A surface that mixes exposed hydrocarbon with charged side chains poses a chemical problem: a binder must cover the greasy parts without stranding any charge away from water or a partner. Here that surface belongs to a response regulator from Bacteroidota, and the binder is a helical protein of 74 residues.

Target sequence: MKHINSTCLIDDDHIFIYAVKRILKTSQLCDDFTVFNNGEDAINGLKKAVTEKQHIPDLILLDINMPIMDGWQFLDEFKKLKTSKKITLYIVSSSVDPADLNKAKEYEQITDFIVKPITRSNLIKTLEQIDIGQ

Starting binder: NEEEIKEARDKYAIEFLELLLDGESVVEVLRKAKREAEKMAKSSERGREIAISFLEALNRYIALVVGGDEEYEQ

Backbone model:
């Protein structure tokens, strides 16, 4: 049974993207995905979706360490967007140091962190707990 | 070049991760991956670089696709 209507993956790691999409589909958590490989493409795509009143994602999985525009720069632009619904956003990172955790507290948009490598069970448990408020 | 090595790494890592996602055992998939890596390494220096890189990528993501230790904690 599908739980999340659409997921936006913002990450330049194609292996992670493939695995997450496959896991969410086979677990019936989500089968509708949009992918961006850097923050600049992501913010431009989301701005276009908002401006043209197109479907916006329920969930964003955002990598911090990306080329061109990192995840913090993306968040600075993302918080300026006025969306028709609340978007659940998880930061995905290869490591979490205290400075990043403290910086994340400055962003109301961040629901929590997911640290790579993550197991399938932890990914599913984390995402099953999301209350996608309509 | 490095871009071509990254593309090949991703292709091979995904192929073997797909086998895990389809239910093949970790032991059998890793054995198949090592065999393929050996073939690549014998073919050329570029093949060797790809082989090392794709095995590293496969190992990095194996826990994500096989359920990991947490299936014992239910």
């Amino acid at each position: 049974m599908k739980h999340i209507n659409s997921t936006c993956l913002i990450d330049d790691d194609h292996i992670f993207i493939y695995a997450v999409k496959r896991i969410l589909k086979t677990s019936q958590l989500c089968d509708d995905f949009t992918v961006f490989n850097n923050g600049e493409d992501a913010i431009n795509g989301l701005k276009k979706a908002v401006t043209e009143k197109q479907h916006i994602p329920d969930l964003i999985l955002l990598d911090i360490n990306m080329p061109i525009m990192d995840g913090w720069q993306f968040l600075d632009e993302f918080k300026k967007l006025k969306t028709s619904k609340k978007i659940t956003l998880y930061i995905v990172s290869s490591s979490v140091d205290p400075a990043d955790l403290n910086k994340a507290k400055e962003y109301e948009q961040i629901t929590d962190f997911i640290v790579k490598p993550i197991t399938r069970s932890n990914l599913i448990k984390t995402l099953e707990q999301i209350d996608i408020g309509q | 070049n490095e871009e071509e090595i990254k593309e090949a790494r991703d292709k091979y890592a995904i192929e073997f991760l797909e086998l895990l996602l389809d239910g093949e055992s970790v032991v059998e998939v890793l054995r198949k991956a090592k065999r393929e890596a050996e073939k690549m390494a014998k073919s050329s220096e570029r093949g060797r670089e790809i082989a090392i890189s794709f095995l590293e990528a496969l190992n990095r993501y194996i826990a994500l696709v096989v359920g990991g230790d947490e299936e014992y904690e239910q």

All structures, and all gains, losses and neutral effects, are computational estimates rather than measurements. Each design makes swaps in the reference, the best binder so far. Initially, binder helix 1 lies along target His14, Ile15, Tyr18 and Arg22, while helix 3 presents Tyr61 and Leu64 to the region around target Phe16.

The Leu21Glu variant's predicted affinity, compared with that of the reference, is far lower. Binder Leu21, in helix 1, rests against target Arg22, but glutamate leaves no reliable bound arrangement. Although an acid could pair with arginine, this position seems to need nonpolar contact with the arginine's hydrocarbon stem.

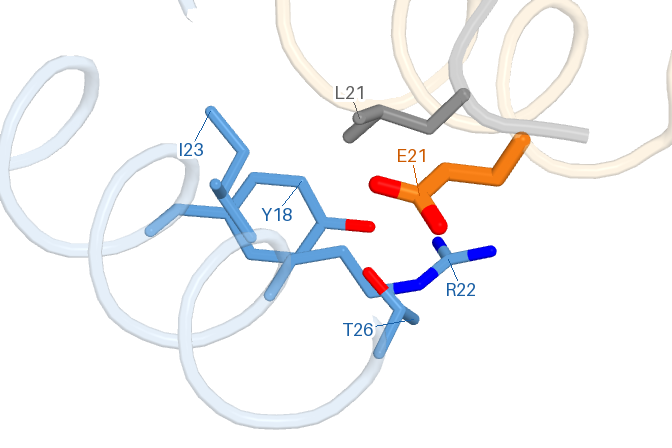
Leu21Glu overlaid on the earlier pose near target Tyr18, Arg22 and Ile23, with the old side chain gray, the new one orange and target residues blue. These views use one predicted model apiece and draw its polar contacts as dashes; the text goes by what most predictions agree on, which may be fewer bonds.

Once Val65Gln is introduced, the modelled interaction weakens sharply. Binder Val65, in helix 3, only grazes target Ala19 and Arg120, yet the variant cannot be placed with confidence. A longer, polar side chain may fit poorly beside the hydrophobic patch.

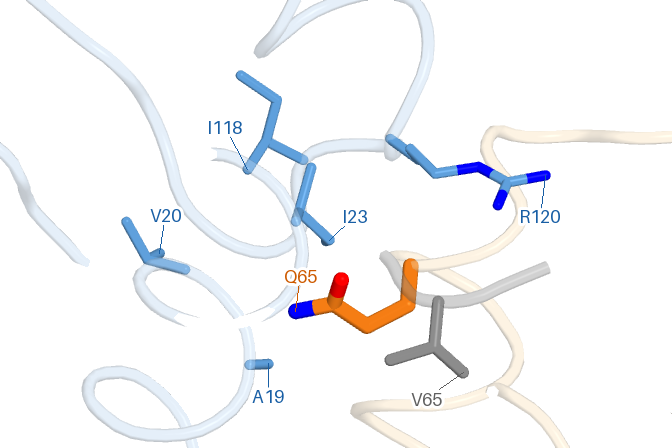
Val65Gln overlaid on the earlier pose near target Ala19, Ile23 and Arg120.

By the model's reckoning, Arg60Tyr + Gly67Asp is a stronger binder than the reference. In helix 3, binder Arg60 hardly reaches target Pro117, whereas tyrosine lies against both Lys116 and Pro117. In the following loop, binder Asp67 replaces glycine's glancing contacts with packing against target Arg120. A ring suits proline and an acid suits a basic neighborhood, so either swap could contribute. Both are carried forward.

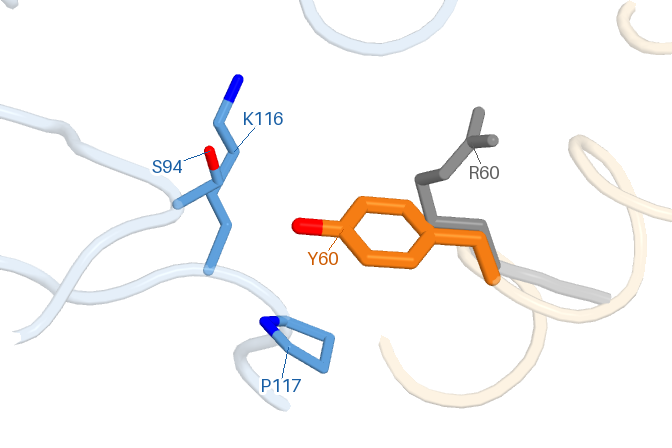
Arg60Tyr beside target Ser94, Lys116 and Pro117.

For Leu21Asp + Asp67Asn, the computed verdict is a severely impaired binder. The old side chains meet target Arg22 and Arg120, respectively; the variant has no dependable placement. The swaps are not separated, but the result agrees with position 21 disfavoring an acid.

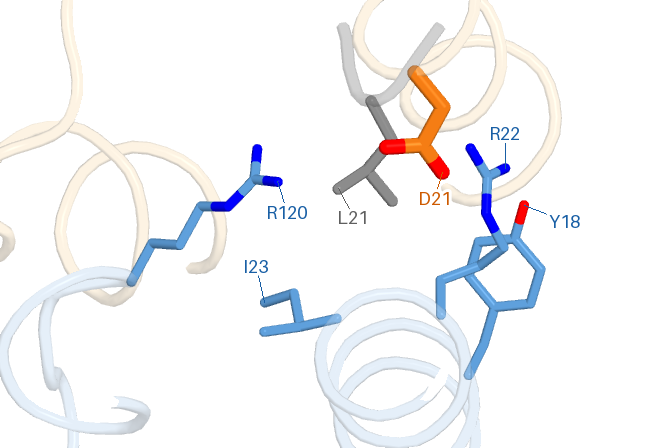
Leu21Asp overlaid on the earlier pose near target Tyr18, Arg22 and Ile23.

With Glu56Arg, predicted affinity is about the same as the reference's. Neither side chain at this helix 3 position holds a contact with the target, which probably explains why reversing the charge matters little. The swap is not kept.

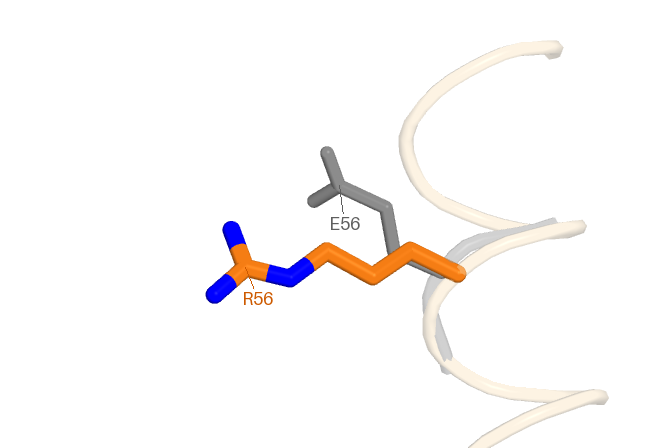
Glu56Arg, with no target residue close enough to draw.

The Ala13Val variant, built from the reference, is predicted to be the weaker binder. Both alanine and valine in helix 1 touch target Ile15, so the contacts do not explain the loss.

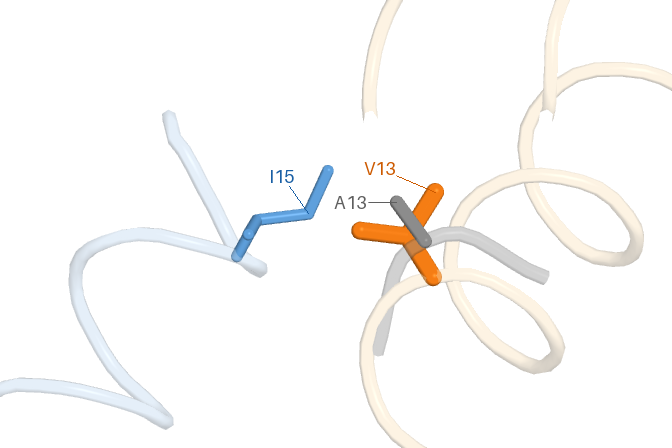
Ala13Val beside target Ile15.

The computed affinity of Ile14Leu + Tyr60Arg + Asp67Ser is far below that of the reference. These swaps alter the binder's contacts with target Ile15 and Tyr18, with Lys116 and Pro117, and with Arg120, respectively, and no convincing complex remains. Removing both adopted residues plausibly hurts, so leucine's own effect is unknown.

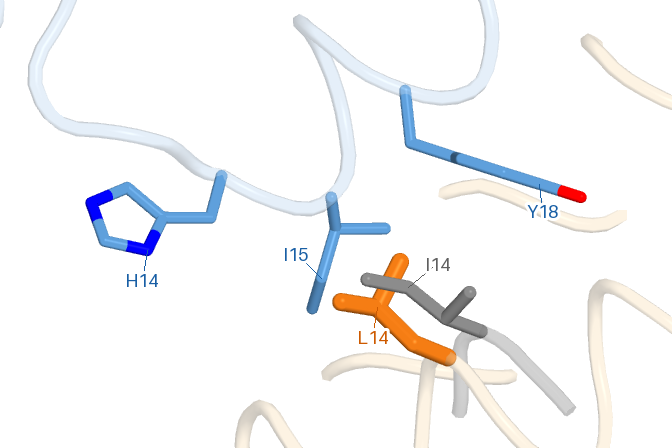
Ile14Leu beside target His14, Ile15 and Tyr18.

Once Ala63Pro is introduced, the predicted interaction strengthens. This helix 3 position keeps its backbone hydrogen bond to the backbone of target Arg120, while binder Tyr60 loses contact with target Lys116. The contacts do not account for the gain. Proline usually disrupts helices, but here its rigidity may favor a useful backbone shape. This design becomes the reference.

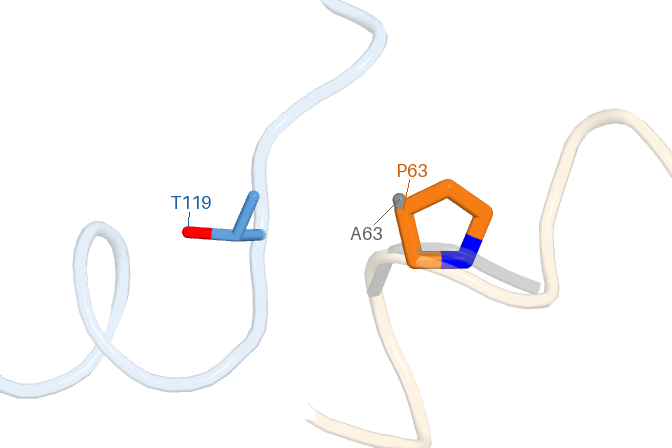
Ala63Pro beside target Thr119.

For Glu15Ser + Glu49Lys, the modelled verdict is a roughly equivalent binder. These positions, in helices 1 and 3, have no lasting target contact before or after. Binder Leu64 loses its contact with target Ile118, apparently at little cost. The reference stands.

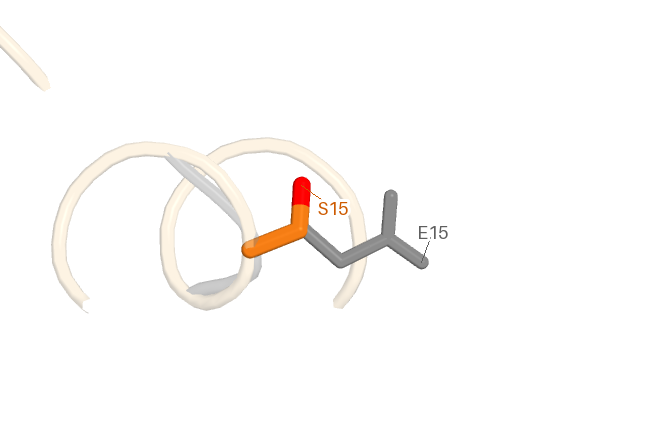
Glu15Ser, with no target residue close enough to draw.

With Glu18Val + Leu64Phe, predicted affinity is greatly diminished. Binder position 18 still touches target Tyr18. Binder Leu64 sits among target Phe16, Ala19, Ile23, Ile118 and Leu123, and phenylalanine reaches Val20 and Thr119 as well, but the backbone hydrogen bond between binder Pro63 and target Arg120 disappears. The ring may wedge the chains apart, although valine could share the blame. More contact need not mean a better fit.

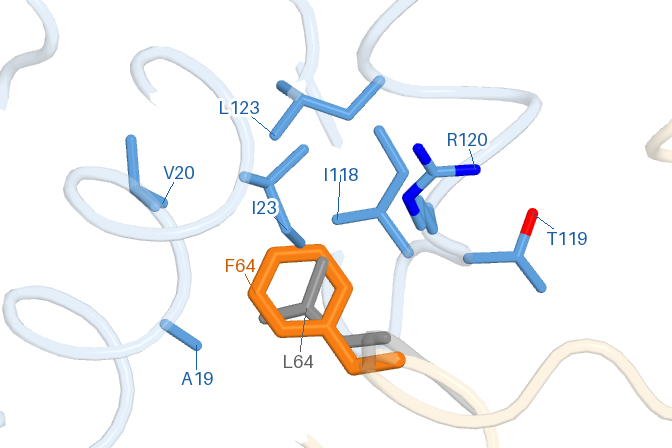
Leu64Phe among target Ala19, Val20, Ile23, Ile118 and Leu123.

Built from the reference, Leu17Phe is predicted to be much the weaker binder. In helix 1, leucine only brushes target Ile15, while phenylalanine presses against it. Meanwhile, binder Ile14 loses that same partner, and binder Asp22 loses its salt bridge to target Arg22. The extra bulk seems to gain its contact by displacing others.

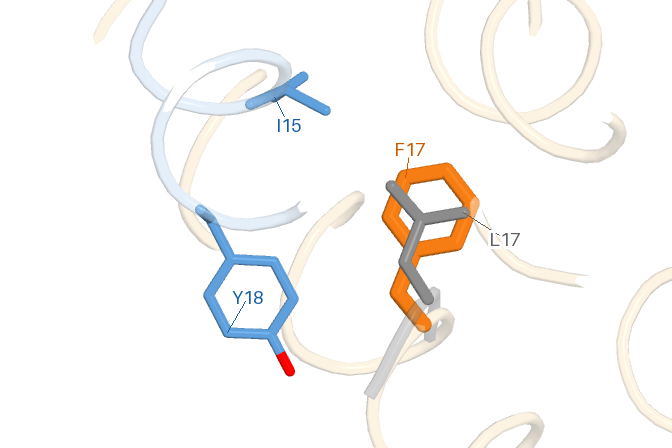
Leu17Phe beside target Ile15 and Tyr18.

The expected affinity of Leu21Phe + Asn59Arg + Asp69Gly is higher than that of the reference. Binder Leu21 touches target Tyr18 and Arg22; phenylalanine keeps both and extends to Ala19 and Ile23, while binder Leu64 lets go of target Ile118. Binder positions 59, in helix 3, and 69, in a loop, form no stable target contact either way. Broader nonpolar coverage by the ring is the likeliest explanation, though it is not tested alone. All three swaps enter the reference.

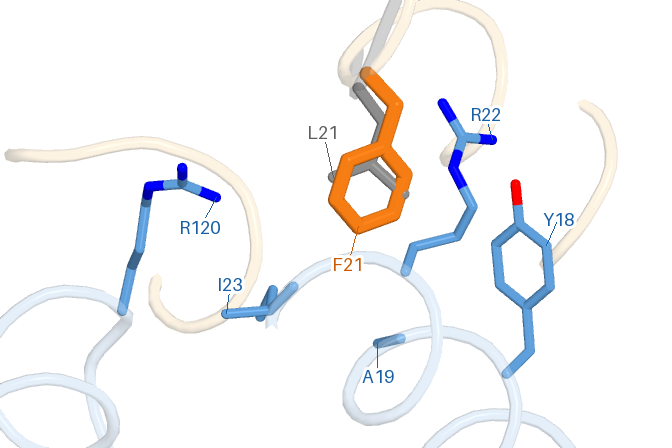
Leu21Phe beside target Tyr18, Ala19, Arg22 and Ile23.

Once Leu64Gln + Asp67Trp is introduced, the computed interaction weakens greatly. Glutamine abandons leucine's hydrophobic pocket and touches target Pro117 instead, and tryptophan loses even aspartate's light contact with target Arg120 and Ser121. Binder Phe21 also parts from target Ala19, and binder Pro63 loses its hydrogen bond. The cost of burying a polar amide is a plausible cause.

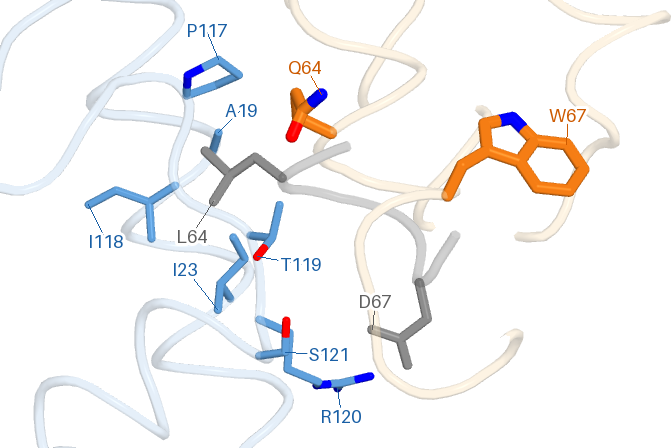
Leu64Gln + Asp67Trp near target Ala19, Ile23, Pro117 and Arg120.

By the model's reckoning, Ala13Val, made on the present reference, binds about as well as that reference. Either side chain again meets target Ile15. The earlier penalty thus seems to depend on the surrounding sequence, but valine helps in neither setting, and alanine stays.

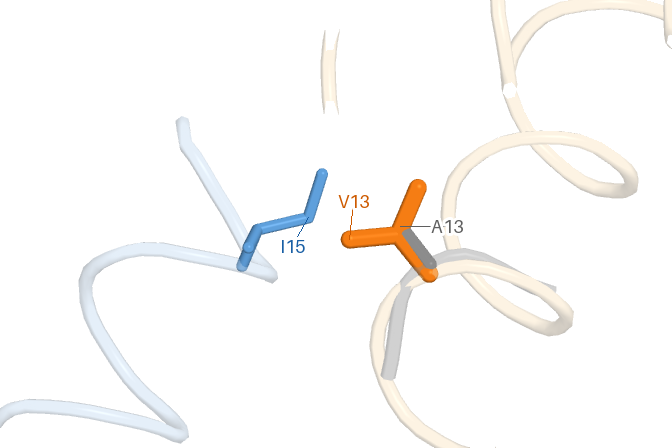
Ala13Val next to target Ile15.

For Leu64Val, the predicted verdict is an impaired binder. Leucine reaches target Phe16, Ala19, Ile23 and Leu123, whereas the shorter valine retains only Ala19. This single swap suggests that the pocket requires reach as well as hydrophobicity.

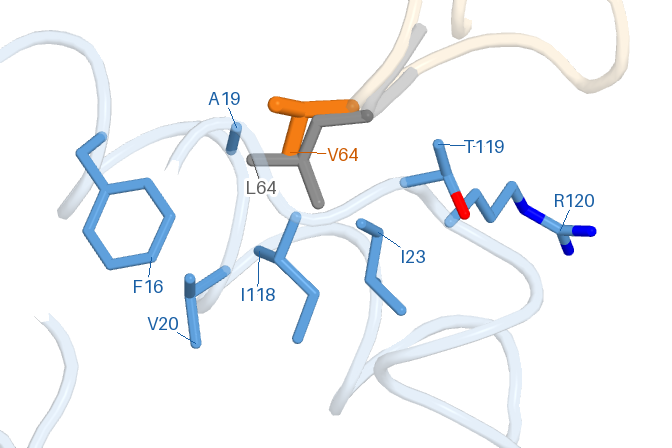
Leu64Val near target Phe16, Ala19 and Ile23.

With Glu18Lys + Phe21Leu + Leu64Pro, computed affinity is sharply diminished, and the binder's placement becomes uncertain. Binder Glu18 only skims target Tyr18 and Arg22, but Phe21 and Leu64 of the binder cover much of the hydrophobic patch. Leucine at position 21 served in earlier references, so suspicion falls mainly on proline, which lacks leucine's reach and may distort helix 3.

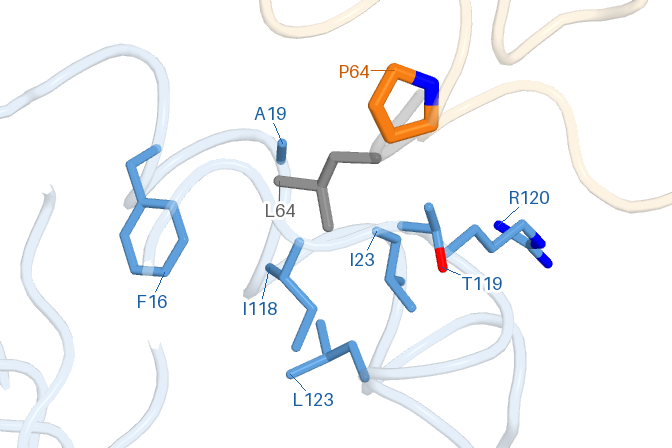
Leu64Pro overlaid on the earlier pose near target Phe16, Ala19, Ile23 and Leu123.

Built from the reference, Ala13Phe + Ile14Val + Val65Tyr is expected to be by far the weaker binder. Binder Ala13 and Ile14 lie against target Ile15, and binder Val65 lightly meets target Ala19 and Arg120; the variant has no trustworthy bound structure. Two large rings may crowd the interface while the shortened position 14 loosens it, but their effects cannot be separated.

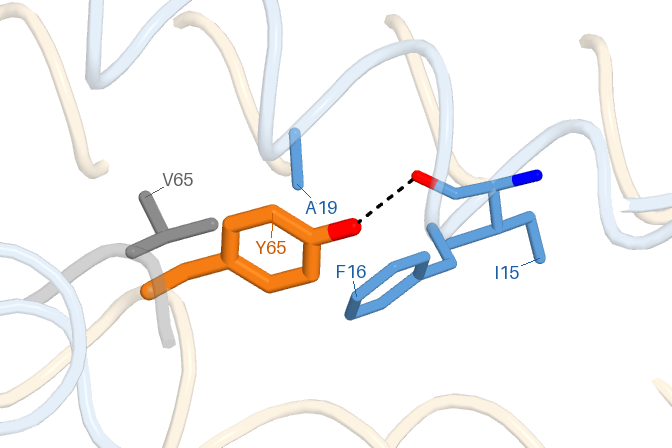
Val65Tyr near target Ile15, Phe16 and Ala19.

The predicted affinity of Arg9Met + Asp22Pro + Tyr61Phe is far lower than the reference's, with no well-defined complex. Binder Arg9 and Asp22 have only faint contact with target Ile15 and Arg22, respectively. Binder Tyr61, however, covers target Ile15 and Phe16 and hydrogen bonds to target Asp13. Phenylalanine lacks the hydroxyl for such a bond, and proline may disturb helix 1, so either could underlie the loss.

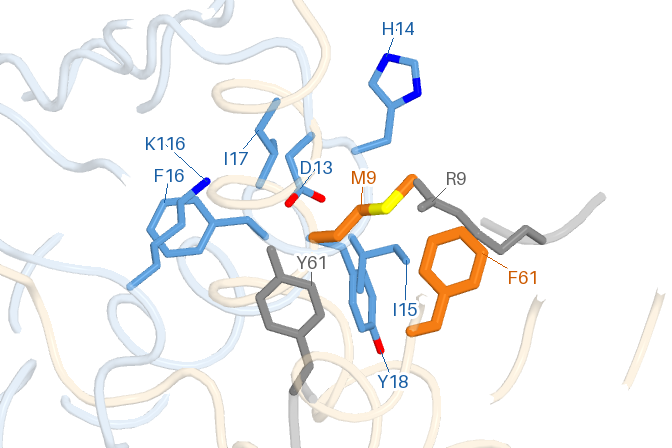
Tyr61Phe + Arg9Met overlaid on the earlier pose near target Asp13, His14, Ile15 and Phe16.

The best design overall carries Leu21Phe + Asn59Arg + Arg60Tyr + Ala63Pro + Gly67Asp + Asp69Gly. It is predicted to bind far better than the starting design, through a confidently modelled interface.

Final binder: NEEEIKEARDKYAIEFLELLFDGESVVEVLRKAKREAEKMAKSSERGREIAISFLEALRYYIPLVVDGGEEYEQ

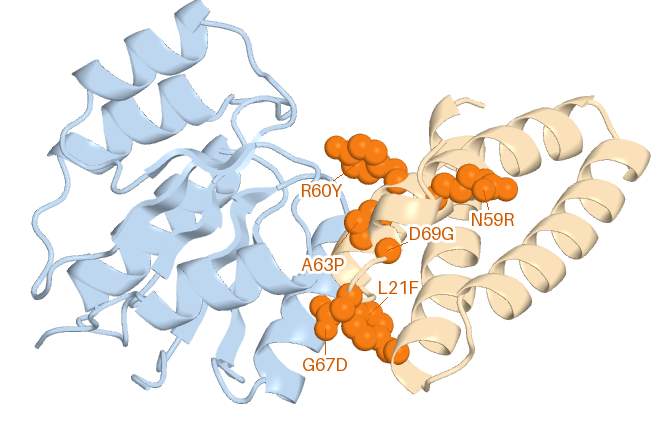
The final complex, with the target pale blue, the binder pale orange and side chains that differ from the start as orange spheres.

The predictions favor a binder that covers this target's hydrophobic patch with closely sized side chains. Binder position 64 prefers leucine for the pocket formed by target Phe16, Ala19, Ile23 and Leu123. Position 21 wants a nonpolar group, with phenylalanine spanning target Tyr18, Ala19, Arg22 and Ile23 in the best design. Around target Ile15, the favored binder keeps a small Ala13 alongside Ile14 and Leu17.

At the rim, binder Tyr60 lies on target Lys116 and Pro117 in the final model, and hydrogen bonds join binder Asp10 to target His14, binder Tyr61 to target Asp13, and the backbone of binder Pro63 to that of target Arg120. The predictions argue against an acid at binder position 21, glutamine at 65, an aromatic ring at 17, and a shorter side chain at 64; combined swaps also cast doubt on bulkier or polar residues at 64. They reward added contact where the central packing and hydrogen bonds survive it.